Our target is 7,8-dihydroneopterin aldolase from Blastochloris, an enzyme of folate biosynthesis. The site is a mostly helical surface, bordered by a strand and loops, where charged side chains sit beside small hydrophobic ones.

Here is the target: MSGHAGDRLFVTGLTLHAFHGCHAFEAKLGQRFVLDLVLELDLAAAAASDRLEDTASYDAIVEVARDAFCSRRFKLVEAAAGAVADALLAAFERLECVRVTVHKPNAPLEAVFADVGATLVRRRPQS

And here is our starting binder, a nanobody: QVQLVESGGGLVQAGGSLRLSCAASGSSVSNYFMGWYRQAPGKQREVVATSTRSGVKYYADSVKGRFTISRDNDKNTVDLQMNNLKPEDTADYYCRAIRWLSDGSYNEYWGQGTQVTVSS

Every structure and binding effect here is computed, not measured. Residues are numbered sequentially along each chain, without an antibody scheme. Each round alters the best design so far, which I call the reference.

We begin with R53L, in CDR2, which in the prediction seems to hurt binding badly. The binder's Arg53 lies against the target's Glu63, making a salt bridge and a backbone hydrogen bond. With leucine, the binder cannot be placed reliably. Losing a positive charge beside that carboxylate is a plausible cause, and we keep the starting design.

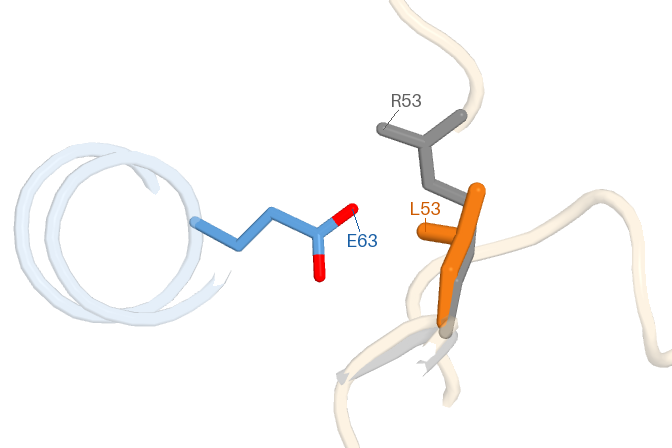
R53L overlaid on the earlier pose near target Glu63, with the old side chain gray, the new one orange and the target blue. Each close-up shows one of several predicted models, with close polar atoms joined by dashes; the discussion ignores those that don't recur across predictions.

Round two pairs N31R in CDR1 with D103S in CDR3. For binding to the target, the pair is predicted to be about neutral. Neither position holds a steady contact before or after, which may be why the changes in charge matter so little. Neither is kept.

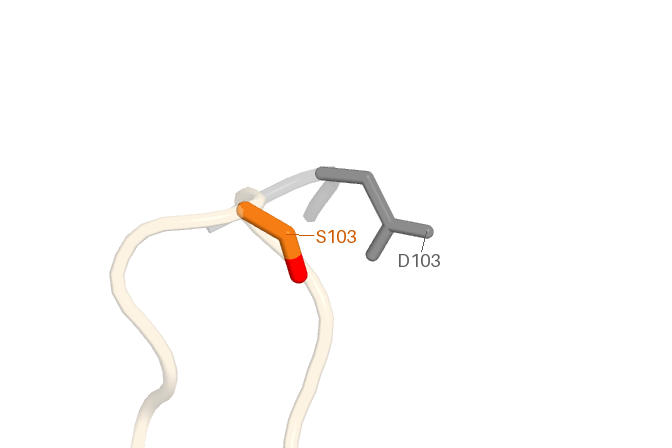
D103S, with no target residue close enough to be drawn.

Round three is F33R, in CDR1. My read of the prediction is a large loss in affinity. The binder's Phe33 rests against the target's Glu63 and Asp67, so arginine might look like a natural partner, yet no dependable complex emerges. Perhaps its long side chain cannot fit where the charge would help. The reference stands.

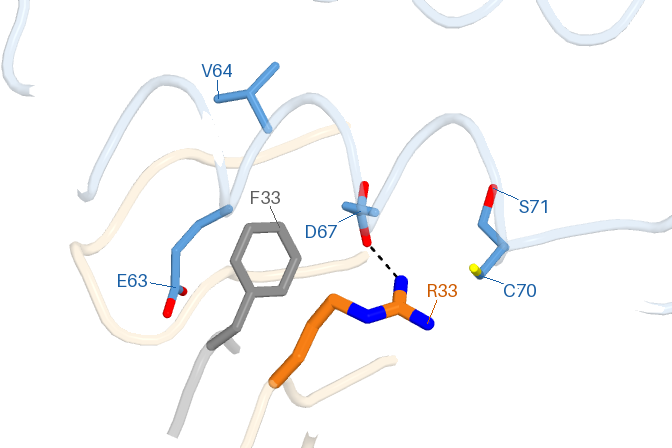
F33R among target Glu63, Val64, Asp67, Cys70 and Ser71.

Round four combines F33N with L101D and S105D in CDR3. Upon these substitutions, the complex is expected to form far less readily. The ring against the target's Glu63 and Asp67 is gone, and the binder's placement becomes uncertain. Its Leu101 and Ser105 have no steady contacts to lose, though two new carboxylates could be unwelcome near an acidic site. We cannot separate these effects, and all three are dropped.

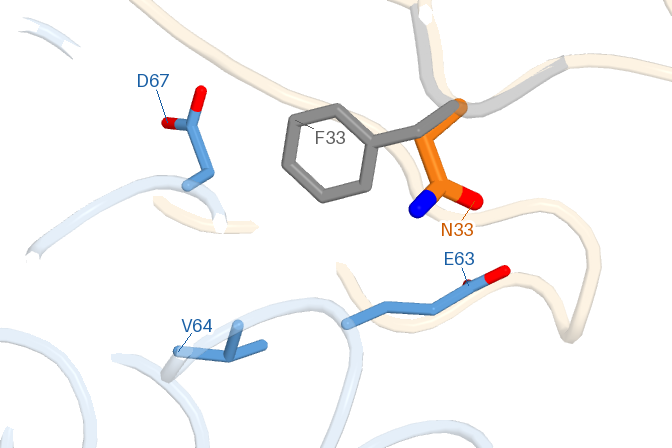
F33N overlaid on the earlier pose, near target Glu63, Val64 and Asp67.

Round five brings F33S and, in CDR3, W100F. This binder is predicted to outbind the reference. Its Ser33 hydrogen-bonds to the target's Asp67, offering a hydroxyl where there was a nonpolar ring. Its Phe100 keeps tryptophan's contacts with target Arg66 and Asp67, and trades Glu63 for Cys70.

CDR2 adjusts too. The binder's Ser54 gains hydrogen bonds to target Glu63 as Arg53 loses its backbone bond there, and the binder's Val56 exchanges target Phe92 for Val64. Neither substitution can claim the credit alone, and both enter the new reference.

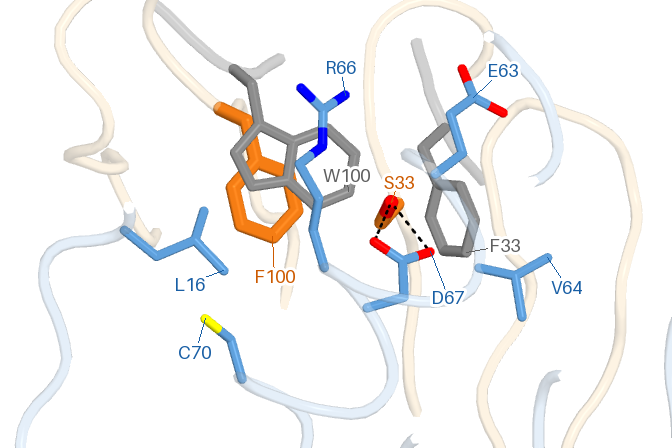
W100F and F33S with target Leu16, Glu63, Val64, Arg66, Asp67 and Cys70.

Round six tries T52N in CDR2 with I98M and Y106L in CDR3. As modelled, the set seems to hurt binding severely. In the reference, Thr52 meets the target's Asp67, Ile98 grazes its Cys70, and Tyr106 covers its Phe19 and Cys70. The variant has no trustworthy pose, so I can only suspect that the new shapes fit less well. We keep none of them.

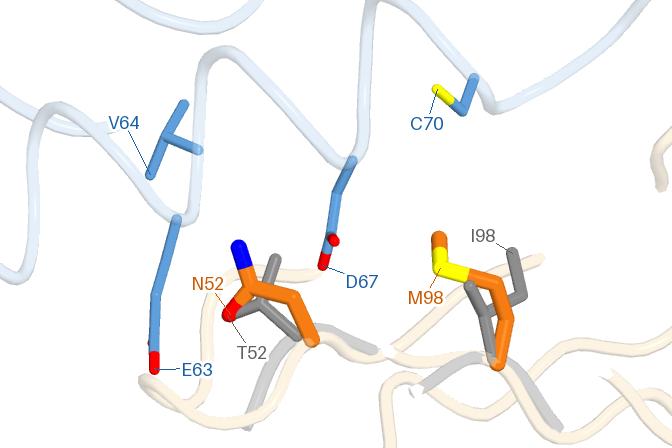
T52N and I98M overlaid on the earlier pose, near target Glu63, Val64, Asp67 and Cys70.

Round seven is R96I, in CDR3. For binding, this is predicted to be very harmful. The binder's Arg96 donates a hydrogen bond to the backbone of target Cys70, and with isoleucine no convincing arrangement is found. Isoleucine lacks the reach, the donor groups and the charge, any of which could matter. Arginine stays.

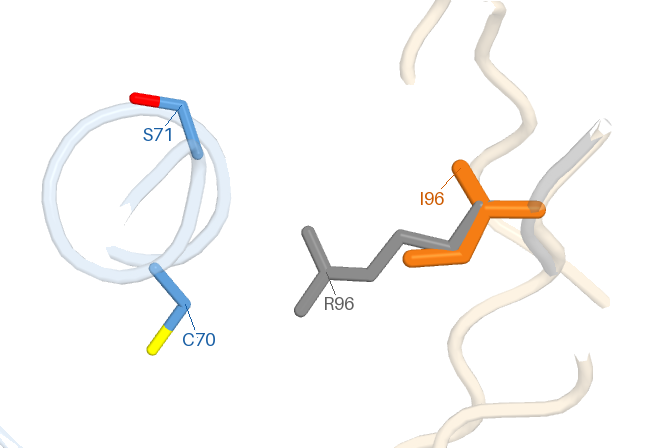
R96I overlaid on the earlier pose, beside target Cys70 and Ser71.

Round eight combines S33R, R96V and F100Q. I read the computed result as a steep drop in affinity. The substitutions remove the hydroxyl bonded to target Asp67, the arginine bonded to the Cys70 backbone, and the ring lying across Arg66, Asp67 and Cys70. No reliable pose remains. That echoes the earlier single changes at binder positions 33 and 96, but tells us little about glutamine at 100. The reference is unchanged.

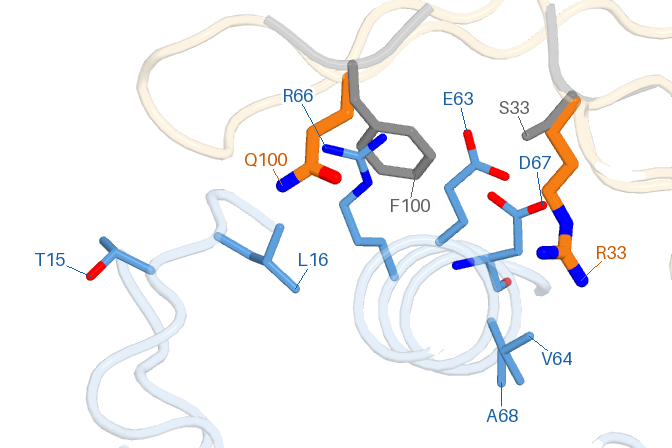
F100Q and S33R overlaid on the earlier pose, with target residues including Leu16, Glu63, Arg66 and Asp67.

In round nine, upon S33T, R53K and S54P, the complex is predicted to form less readily. The binder's Thr33 still touches target Asp67 but bonds to Glu63, while the binder's Thr50 takes up a bond to Asp67. Lys53 fails to keep arginine's salt bridge to target Glu63. Pro54, with neither a hydroxyl nor a backbone NH, merely leans on that glutamate. A poorer hold on Glu63 may explain the loss, and the set is discarded.

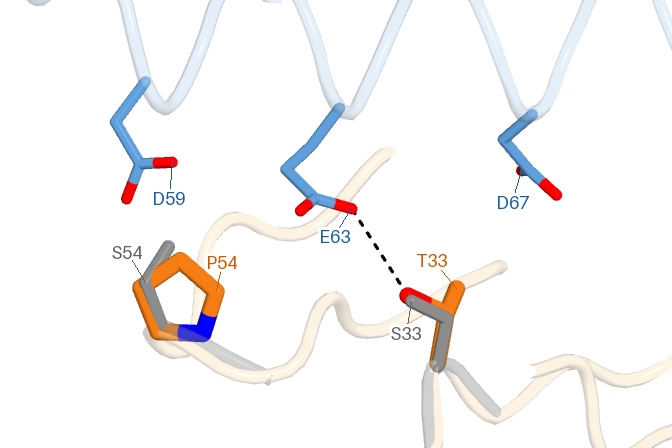
S54P and S33T, with the old binder overlaid on the new pose, near target Asp59, Glu63 and Asp67.

Round ten is S54D alone. The binder carrying it is expected to outbind the reference. Its Asp54 keeps the backbone hydrogen bond to target Glu63 but loses the side-chain bond, and it puts two negative charges close together. That hardly explains a gain. Elsewhere, though, the binder's Tyr58 picks up the target's Val64 and Ala91, and this hydrophobic contact may outweigh the repulsion. S54D is carried forward.

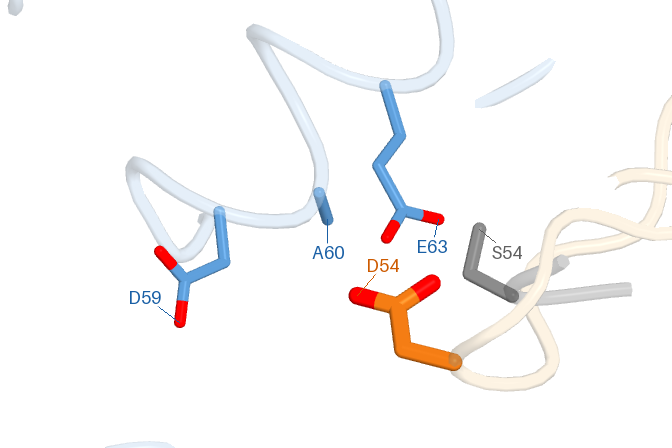
S54D beside target Asp59, Ala60 and Glu63.

Round eleven pairs S33G with Y106F, and in the model this seems to hurt binding. Glycine gives up the hydrogen bond to target Asp67, while phenylalanine keeps the contact with target Cys70 and adds Phe19. The binder's Tyr58 also slips off target Val64 and Ala90, and its Gln44 releases target Arg72. I suspect the missing serine hydroxyl, but the pair does not isolate it. Neither is kept.

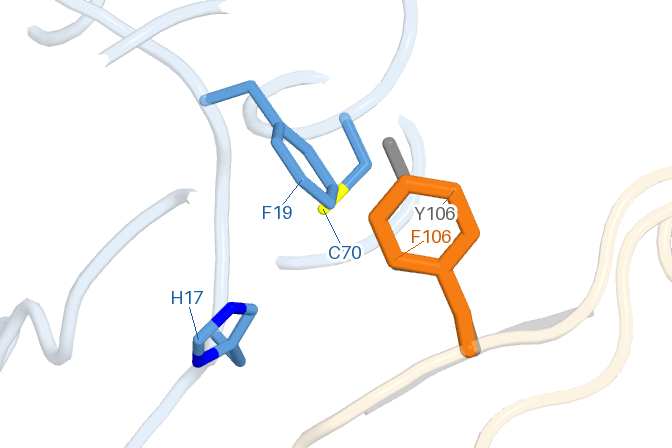
Y106F with target His17, Phe19 and Cys70.

Round twelve combines the reversion D54S with S105Y and E108L in CDR3. For binding, the combination is predicted to be beneficial. The binder's Ser54 regains its side-chain bond to target Glu63 and removes the like-charge pairing. Tyr105 lies against the target's His17 and hydrogen-bonds to it, where serine only brushes it. Leu108 lightly touches target Cys70 and Ser71, whereas glutamate has no steady partner.

In the binder's framework, Tyr37 now bonds to target Ser71, and the Arg45 backbone to target Arg72. The binder's Arg96 swaps the target's Cys70 backbone for a salt bridge with Asp67. All three substitutions enter the reference, although this does not show that serine itself beats aspartate at 54.

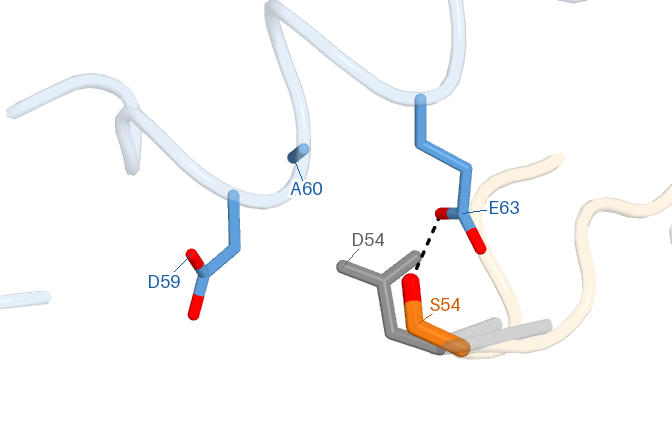
D54S beside target Asp59, Ala60 and Glu63.

Round thirteen tries T50Y in CDR2 with Y105M. My read of the prediction is a large loss in affinity. The binder's Thr50 only skims target Asp67, whereas tyrosine presses against it. Met105 stays against target His17 but loses the hydrogen bond. The newly gained framework bonds vanish too, and we keep the reference.

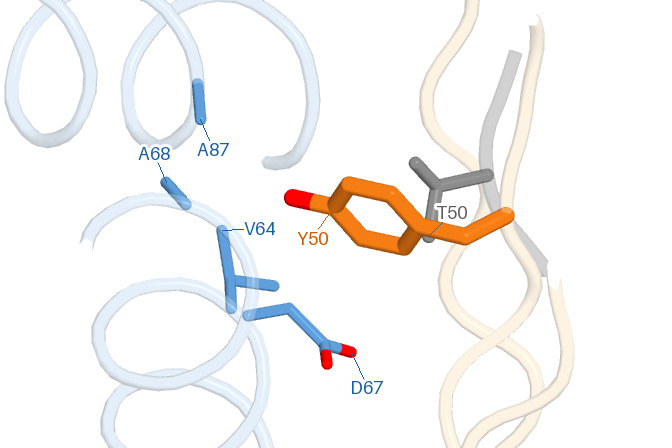
T50Y among target Val64, Asp67, Ala68 and Ala87.

Round fourteen takes T50Y by itself. Upon this substitution, the modelled complex forms far less readily. The ring again meets target Asp67, while the binder's Tyr37, Gln44 and Arg45 lose their bonds to target Ser71 and Arg72. Its bulk probably pushes the framework out of position. So T50Y suffices for a large predicted loss, and the effect of Y105M remains unknown. Threonine stays.

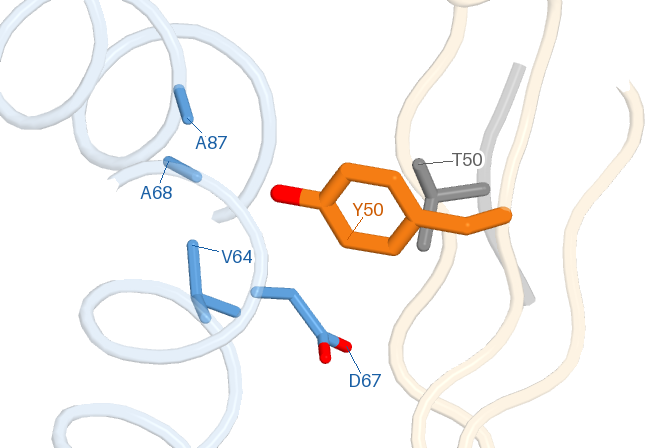
T50Y as a single substitution, with target Val64, Asp67, Ala68 and Ala87.

Round fifteen pairs Y58F in CDR2 with I98V. This binder is predicted to fall far short of the reference. Its Phe58 keeps the target's Ala87 and Ala90 but loses Val64 and Ala91, and its Val98 leaves target Cys70 and just grazes Asp67. Framework bonds from Tyr37 and Arg45 go, as does the salt bridge from binder Lys64 to target Glu93. Removing just a hydroxyl and a methyl group apparently reseats the binder, though I cannot say which matters more. Both substitutions are dropped.

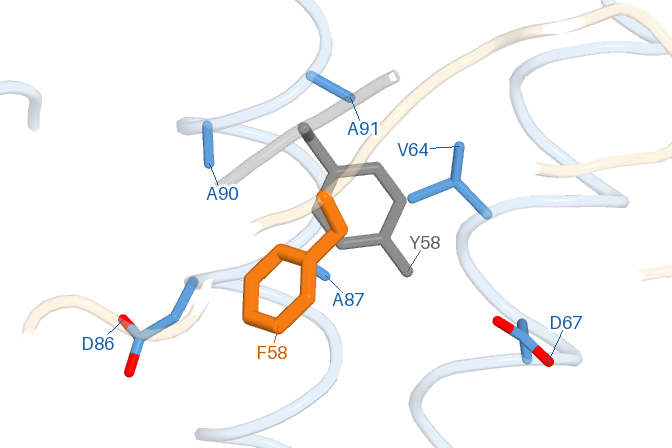
Y58F with target Val64, Asp67, Asp86, Ala87, Ala90 and Ala91.

The best design overall is therefore the one from round twelve. It carries F33S, W100F, S105Y and E108L, has a confidently modelled interface, and is predicted to bind far better than the start.

Here is its sequence: QVQLVESGGGLVQAGGSLRLSCAASGSSVSNYSMGWYRQAPGKQREVVATSTRSGVKYYADSVKGRFTISRDNDKNTVDLQMNNLKPEDTADYYCRAIRFLSDGYYNLYWGQGTQVTVSS

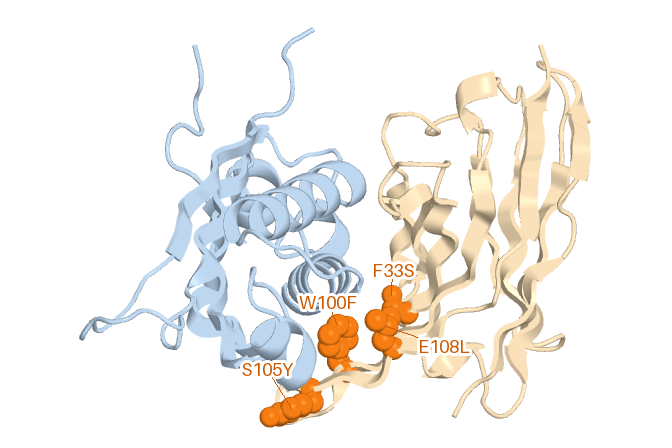
The whole final complex, with the target pale blue, the binder pale orange and side chains that differ from the start as orange spheres.

So what does this target want? At its acidic Glu63 and Asp67, the predictions favor well-placed hydrogen-bond donors: small hydroxyl side chains at binder positions 33, 52 and 54, and arginine at 96. Position 54 also accepts aspartate. Arg53 is worth keeping, given the early result with leucine, although it is not among the final model's main contacts.

Around that polar center, they favor aromatic and hydrophobic side chains. The binder's Tyr58 covers the target's Val64 and nearby alanines, its Ile98, Phe100 and Tyr106 gather around target Cys70, and its Tyr105 meets target His17. Polar framework residues hold the target's Ser71, Arg72 and Glu93. Many of these preferences rest on grouped substitutions, so treat them as provisional.

The clearest things to avoid, by these predictions, are arginine at binder position 33, a bulky ring at 50, and aliphatic replacements for Arg53 or Arg96. Be wary, too, of trimming Tyr58 and Ile98 together, however conservative that looks.